# Binding a FeoA family protein, one side chain at a time

An arginine on one of the target's strands is the most distinctive residue of this site, offering a partner a charged tip, a long aliphatic stem and an open backbone edge. The target is a FeoA family protein from Candidatus Chloroploca, and the design is a 77-residue minibinder.

Target sequence: MHTIPSGNDQCHQERGPGQRLAMHIADETTLPLSLVEVGAYVRIVRFSGGMRSAHRLAELGLIPGTELTIITAHGGGMVIGIGDTRLALGRGLAHKVLVTFLERKQ

Starting binder: PPLSLAERVGVILLQIFDKLKEKYSKVKLRVRVGGREFEAIYAKEGDDDEAYSKLPKDLKGDTLEIEIIEYKKKPKQ

Co-folded model of the target and the binder:
């Protein structure tokens, strides 16, 4: 078995309403960095691209657990801040970075 | 708060790549601002476009020079 089947006709297995849906939804609270608004504070959870882009992102200091803010944006690309470091990142790379929102305390 | 010079240069570089990607599948730029020099990179990897630049913290000056130091043109249709 080398492929993961998804969307097969065997999708008729419905469990009790509400409970299973809530559990599945609660597993995923991430979105692509390319969709995050300016000023947001986020943490990297994982990458959605292949190994080559994961390596590129890691070389730029973007790894799971990294906290960053969106400084300004242009067409889905952005300038982000990681502490005092600034990085310009095009849409293609930003789209592959999955993040979750953090709450900033003053 | 207003953007720093580095942050404004970052946006300019992304805008430049949006134009350059019409002709090139890879571009490396040398960026010079005042006495500081750094690089910005665009590469198309299959269907994926990658663009990035690590921006210096202490940019100052009012002159921006950009030079293509490496490139690959897109193949013709």
């Amino acid at each position: 078995m080398h492929t993961i089947p998804s969307g097969n006709d065997q999708c008729h297995q419905e469990r009790g309403p509400g409970q299973r849906l809530a559990m599945h939804i609660a597993d995923e609270t991430t979105l692509p960095l390319s969709l995050v608004e300016v000023g947001a504070y986020v943490r990297i959870v994982r990458f959605s691209g292949g190994m080559r882009s994961a390596h590129r992102l890691a070389e730029l200091g973007l790894i799971p657990g990294t906290e960053l803010t969106i400084i300004t944006a242009h067409g889905g690309g952005m300038v982000i801040g990681i502490g005092d470091t600034r990085l310009a990142l095009g849409r293609g790379l930003a789209h592959k970075v999955l993040v979750t929102f953090l709450e900033r305390k003053q | 708060p207003p953007l720093s010079l580095a942050e404004r240069v970052g946006v300019i570089l992304l805008q430049i790549f949006d134009k350059l990607k019409e002709k090139y599948s890879k571009v490396k730029l040398r960026v010079r601002v005042g006495g500081r020099e750094f690089e910005a990179i665009y590469a198309k990897e299959g269907d994926d476009d990658e663009a990035y630049s690590k921006l210096p913290k202490d940019l100052k000056g009012d002159t921006l020079e950009i030079e293509i130091i490496e490139y690959k043109k897109k193949p013709k249709q």

All structures and binding outcomes here are computational estimates, and none has been measured.

That arginine is target R86. At the start, the binder's first helix lays E7 against it and L14 against target G77, M78 and A88. The binder's third strand pairs with the backbone of target R86, A88 and G90, while binder E45, E50 and D48 form salt bridges with target R52, R56 and K96, respectively. Each mutant is made from the current lead, the best design so far, and changes always refer to the binder.

## E7I + K54Y

Checked in silico, E7I + K54Y looks like a large downgrade. In the helix, I7 keeps contact with target I71 and V79 and adds T72, but loses the R86 salt bridge. On the strand, Y54 extends beyond target L60 to T85 and L87. The lost charge pair may outweigh this added packing, though either change could be responsible.

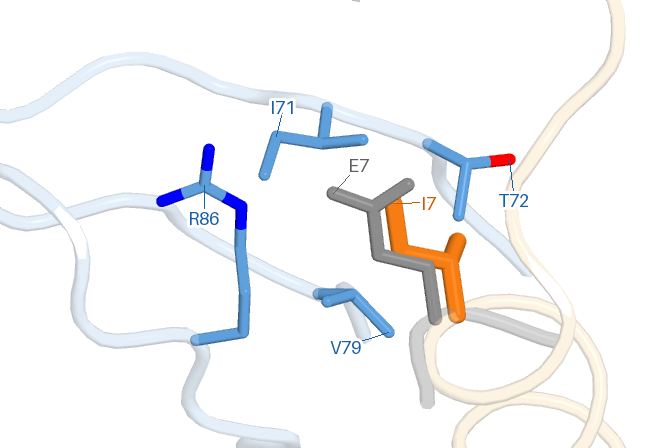
E7I beside target I71, T72, V79 and R86, with the old side chain gray, the new one orange and target residues blue. Each close-up shows one of several predicted models, with close polar atoms joined by dashes; the text goes by what most predictions agree on, which may be fewer bonds.

## L14Y + K54Y

With L14Y + K54Y, the modelled complex seems far more loosely bound. Binder L14 lies against target G77, M78 and A88 in the current lead, and K54 against target L60. The mutant cannot be placed reliably, so contacts cannot tell us which tyrosine is the problem.

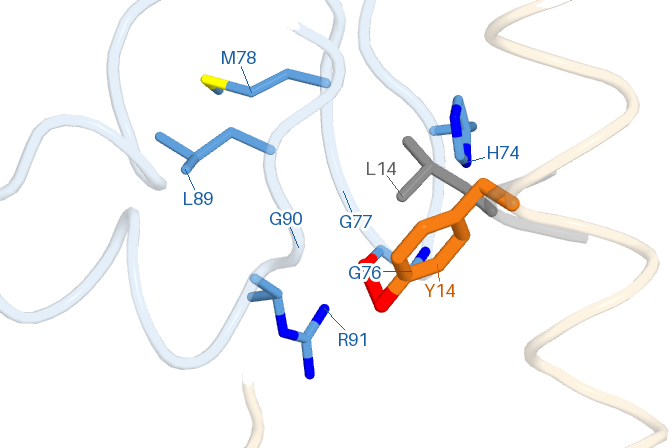
L14Y near target H74, G77, M78 and L89.

## G10L

The predicted effect of G10L on affinity is beneficial. Glycine in the binder helix only grazes target V79 and A88, whereas leucine rests against V79, R86, L87 and A88. It probably fills a gap over this largely nonpolar surface, and leucine also favors a helix more than glycine does. Among other shifts, binder A6 now reaches target R86, and binder D49 gains a backbone hydrogen bond to target G92. G10L is carried forward.

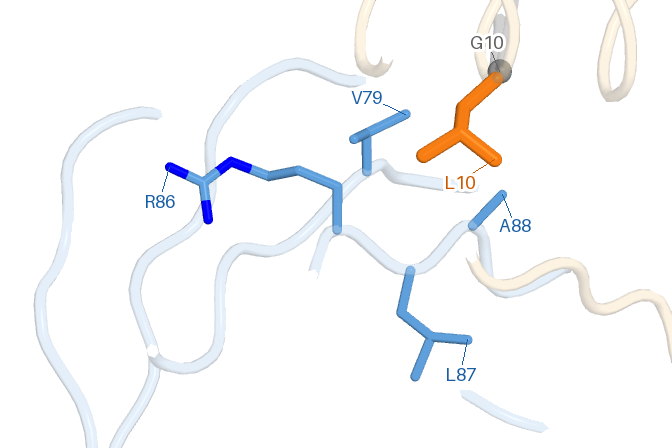
G10L with target V79, R86, L87 and A88.

## E7Y + A51Q

With E7Y + A51Q, computed binding comes out far weaker than for the current lead. Tyrosine removes the charge that pairs with target R86, and glutamine enlarges a strand residue whose backbone bonds to target G90. No dependable binding geometry emerges, so both remain suspects.

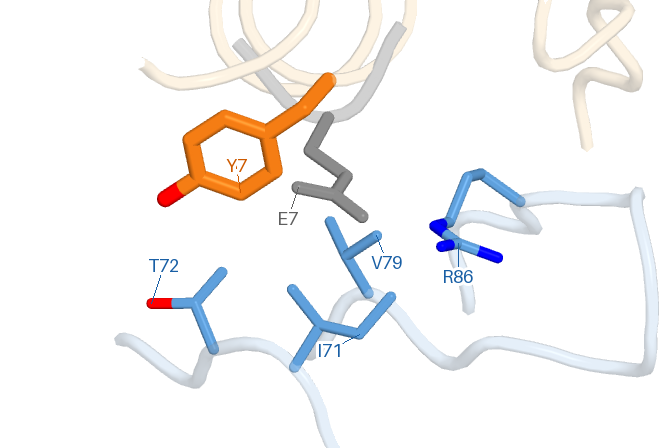
E7Y with target I71, T72, V79 and R86.

## L14F + K57Y

The predicted affinity conferred by L14F + K57Y trails that of the current lead by a wide margin. Binder F14 spreads onto target G76, G77 and L89, while Y57 keeps the loop's contacts with target D84 and R86. However, binder Q15 and D18 both lose target H74. The larger ring may disturb how the helix sits: touching more residues need not mean a better fit.

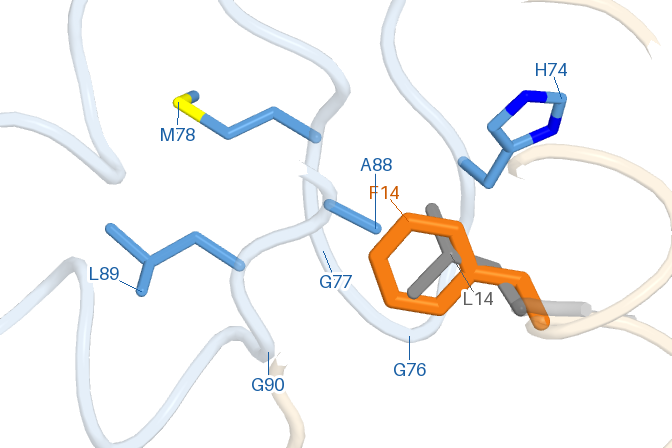
L14F with target H74, G76, G77, M78, A88 and L89.

## L55Y + K57W

In silico, L55Y + K57W looks like a much poorer binder. In the current lead, these positions hold the end of the strand and the following loop against the backbone of target R86 and D84. Bulky aromatics might disrupt that pairing, but the mutant's placement is too uncertain to show it.

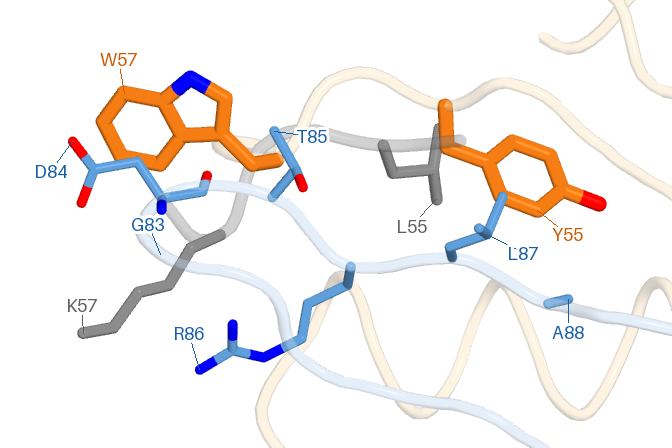
L55Y + K57W laid onto the earlier design's pose, beside target G83 through A88.

## L10N + E50Q

With L10N + E50Q, the predicted complex seems much less tightly bound. N10 hydrogen-bonds to the backbone of target R86 but gives up packing against R86 and L87. On the strand, Q50 retains a hydrogen bond to target R56 in place of salt bridges to R56 and K96. Both the lost nonpolar cover and the lost charge are plausible costs.

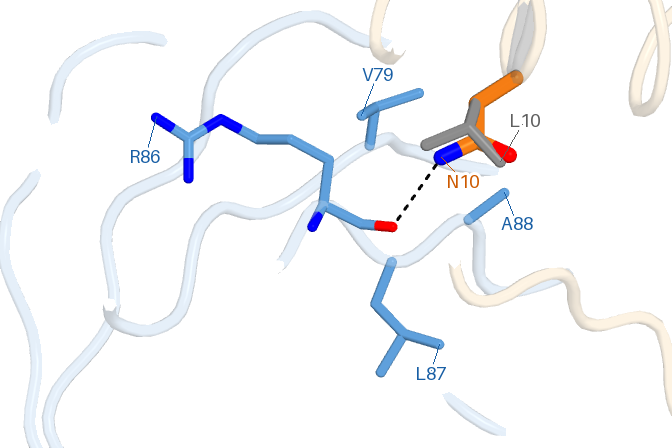
L10N with target V79, R86, L87 and A88.

## D18E + D49E

The expected effect of D18E + D49E on affinity is favorable. Each acid keeps its charge and grows by a methylene. In the helix, E18 trades a hydrogen bond to target H74 for contact with G76. On the strand, E49 loses the backbone bond to target G92 and scarcely meets the target. Binder E50 also loses its salt bridge to target K96. These contacts do not explain the gain. Both changes join G10L in the current lead.

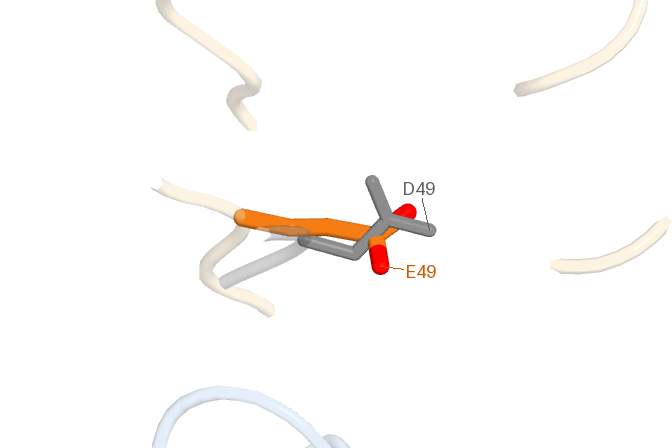
D49E, with no target residue close enough to be drawn.

## Y52Q

With Y52Q, predicted binding comes out far weaker than for the current lead. Binder Y52 reaches from the strand to cover target R56, L60 and L93 and hydrogen-bonds to R56. With glutamine, no reliable arrangement is found. This single change suggests that a smaller polar side chain cannot replace the ring's broad packing surface.

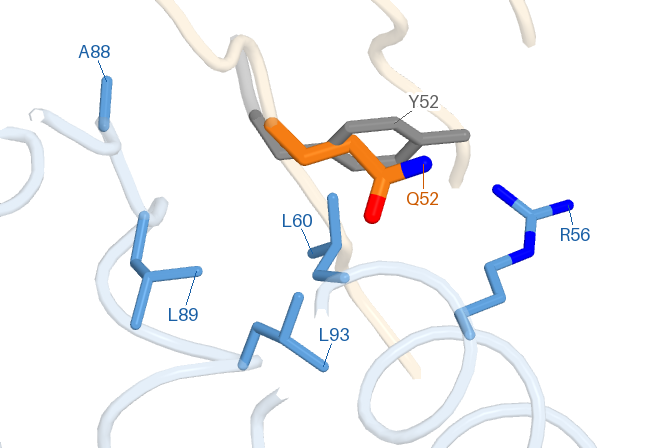
Y52Q with target R56, L60 and L93.

## K57I

The modelled affinity conferred by K57I roughly equals that of the current lead. Isoleucine preserves the loop's backbone bond to target D84 and its packing against D84 and R86. Removing a positive charge near target R86 brings no evident net benefit, and the change is not kept.

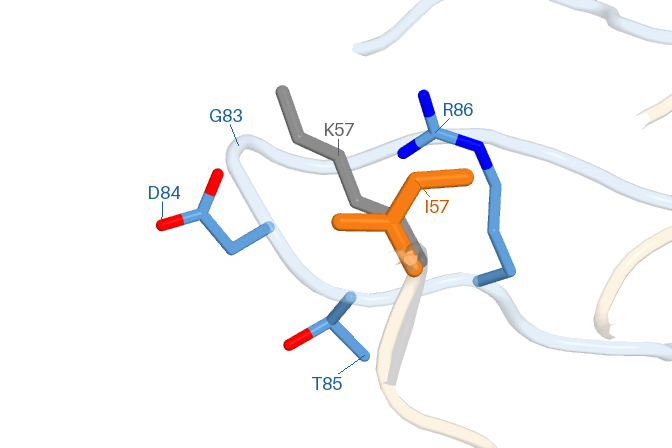
K57I with target G83, D84, T85 and R86.

## E7I + E45D

Checked computationally, E7I + E45D looks like a major step down. D45, on the second strand, still pairs with target R52. I7 still touches target I71, V79 and R86, but cannot form the salt bridge, and binder L3 leaves target T72. Suspicion again falls on position 7, although it is not isolated.

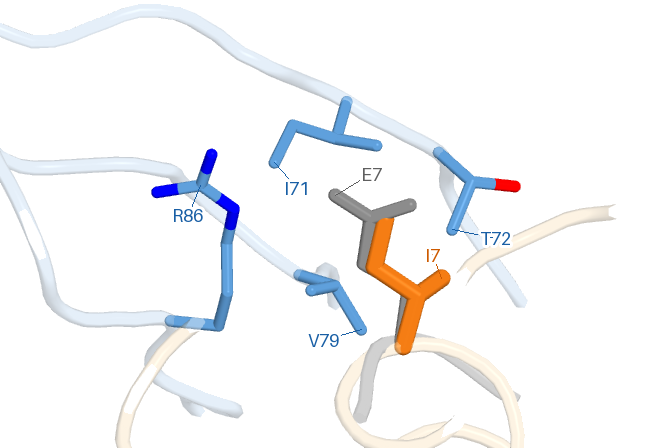
E7I with target I71, T72, V79 and R86.

## S53A + K57A

With S53A + K57A, the modelled complex seems more tightly bound. The alanines preserve the backbone bonds to target A88 and D84. A57 adds contact with target T85, and binder L14 regains target H74. Small side chains may let the strand and loop settle more closely. Relief of repulsion from target R86 is unlikely to be the whole story, since K57I also removes the charge. Both changes are carried forward.

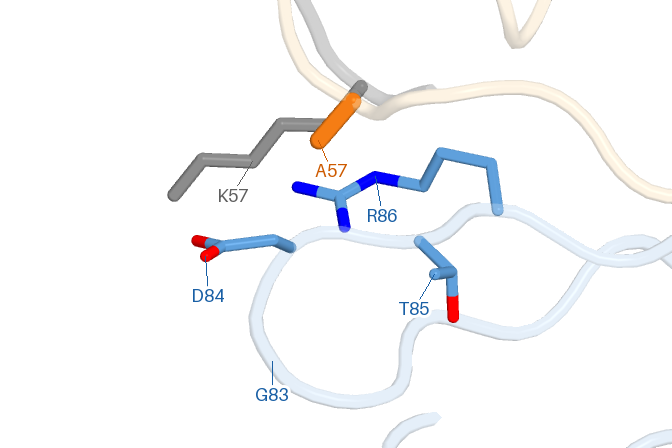
K57A with target G83, D84, T85 and R86.

## Y52W

Little or no effect on affinity is expected from Y52W. Tryptophan covers target R56, L60 and L93 as tyrosine does, but without the hydrogen bond to R56. Read alongside Y52Q, this suggests that aromatic packing matters more here than the hydroxyl. The current lead keeps tyrosine.

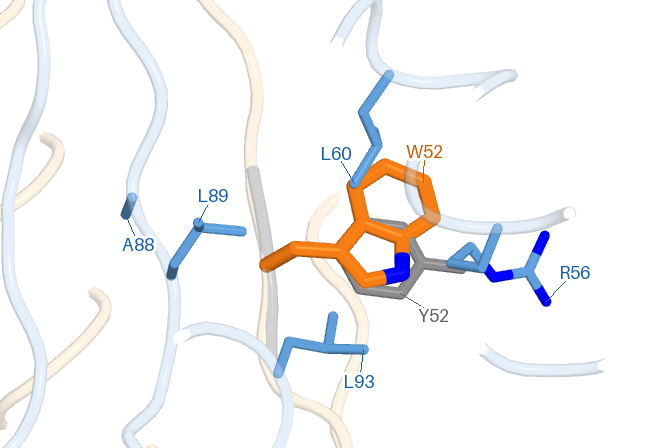
Y52W with target R56, L60 and L93.

## L3F

With L3F, computed binding comes out about equal to that of the current lead. This loop residue ahead of the helix touches target T72, and phenylalanine adds I71, while binder K54 loses its packing against target L60. Either hydrophobic side chain appears to serve, and leucine stays.

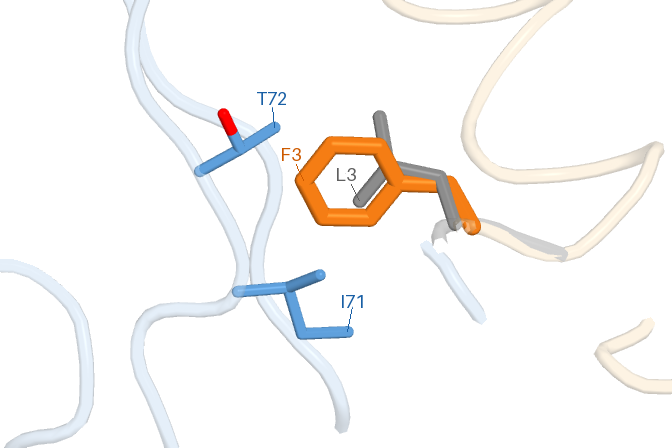
L3F with target I71 and T72.

## A6I + L10M

The predicted affinity conferred by A6I + L10M falls far short of the current lead's. M10 meets the same target residues as leucine, but I6 only brushes target R86, and binder E7 slips off target V79. Beta-branched isoleucine may shift the helix, or flexible methionine may fit less snugly. The modest contact differences do not settle the matter.

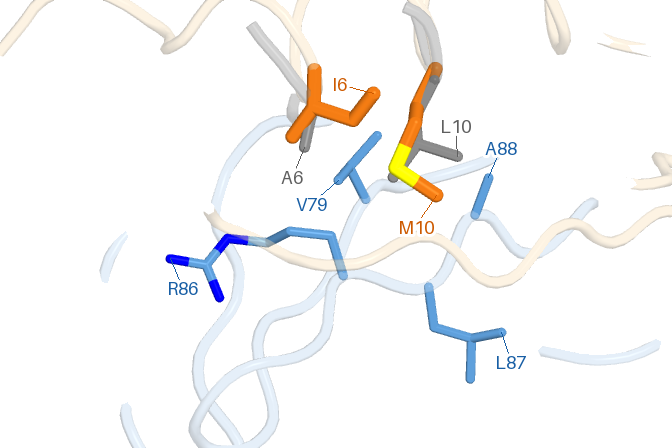
A6I + L10M with target V79, R86, L87 and A88.

## Q15N

Checked in silico, Q15N looks like a wash. The shorter amide no longer reaches from the helix to target H74, and binder L14 loses that contact too. Packing against this histidine therefore seems to contribute little. Q15 is retained.

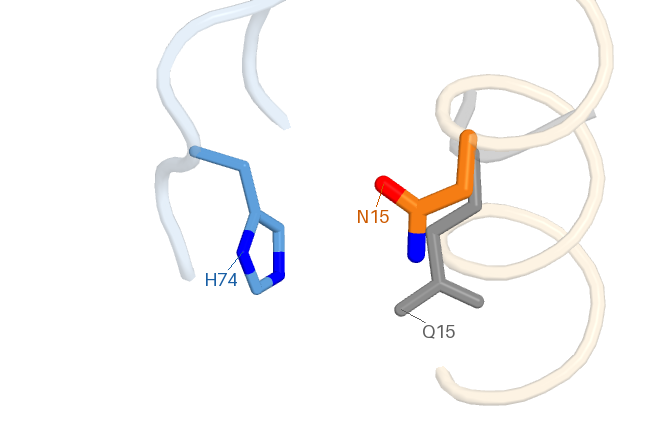
Q15N with target H74.

## L10I + A53Y

With L10I + A53Y, the computed complex seems far more loosely bound. In the current lead, binder L10 and A53 both meet target A88, through side chain and backbone respectively. A branch close to the helix backbone or a large ring on the strand could crowd this region, but there is no trustworthy model of the mutant's contacts.

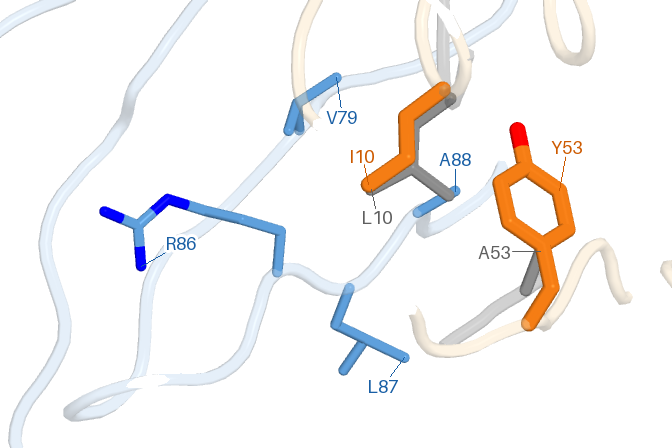
L10I + A53Y with target V79, R86, L87 and A88.

## L55Q

The predicted effect of L55Q on affinity is strongly detrimental. The strand's backbone bond to target R86 survives, and small shifts elsewhere, such as binder A57 leaving target T85, do not readily explain so large a drop. Leucine may help support the binder's own fold in a way polar glutamine cannot.

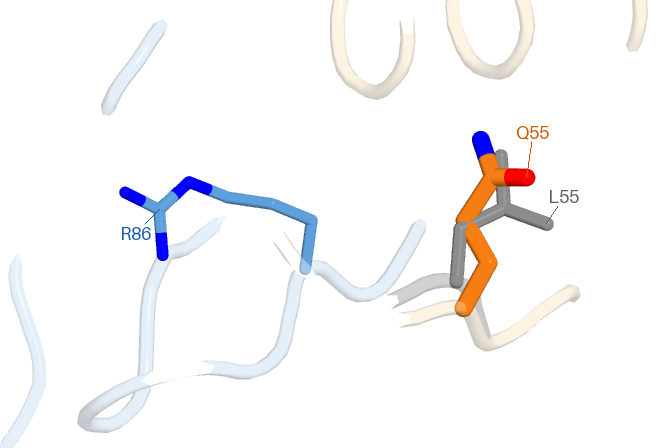
L55Q with target R86.

## E7Q + A53V

With E7Q + A53V, modelled binding comes out much weaker than for the current lead. Q7 resembles glutamate in shape but loses the salt bridge to target R86 and the contact with V79. V53 keeps its backbone bond to target A88. The missing charge fits the other position 7 mutants, though added bulk at binder position 53 may also count.

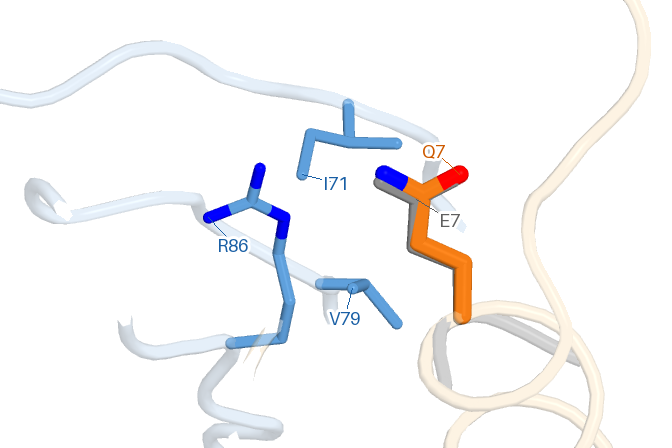
E7Q with target I71, V79 and R86.

## The resulting design

The best design carries G10L + D18E + D49E + S53A + K57A. It is predicted to bind far better than the starting design, and its interface is modelled with confidence.

Final binder: PPLSLAERVLVILLQIFEKLKEKYSKVKLRVRVGGREFEAIYAKEGDDEEAYAKLPADLKGDTLEIEIIEYKKKPKQ

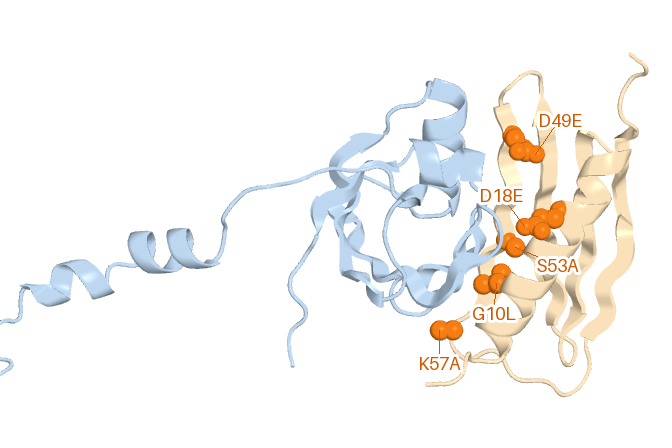
The whole final complex, with the target pale blue, the binder pale orange and side chains that differ from the start as orange spheres.

## What this target wants

The predictions favor a binder that pairs its backbone with target D84, R86, A88 and G90 while laying a helix across target V79 and A88. On that helix, leucine at position 10 is the one improvement isolated by a single change. Glutamate at position 7, facing target R86, also appears important: every mutant lacking it fares much worse, although each carries a second change.

Along the binder's strand, the predictions favor an aromatic ring at 52, tyrosine or tryptophan, over target R56, L60 and L93, and leucine over glutamine at 55. Alanines at binder 53 and 57 are favored as a pair, as are glutamates at 18 and 49. Acids at binder 45, 48 and 50 complement target R52, K96 and R56, while binder positions 3 and 15 tolerate the conservative changes tried.

The predictions argue against removing the charge opposite target R86 and against putting glutamine at binder 52 or 55. Extra bulk along the helix and paired strand also calls for caution, since the double mutants that introduce aromatic rings there all fare poorly, even when they reach more of the target.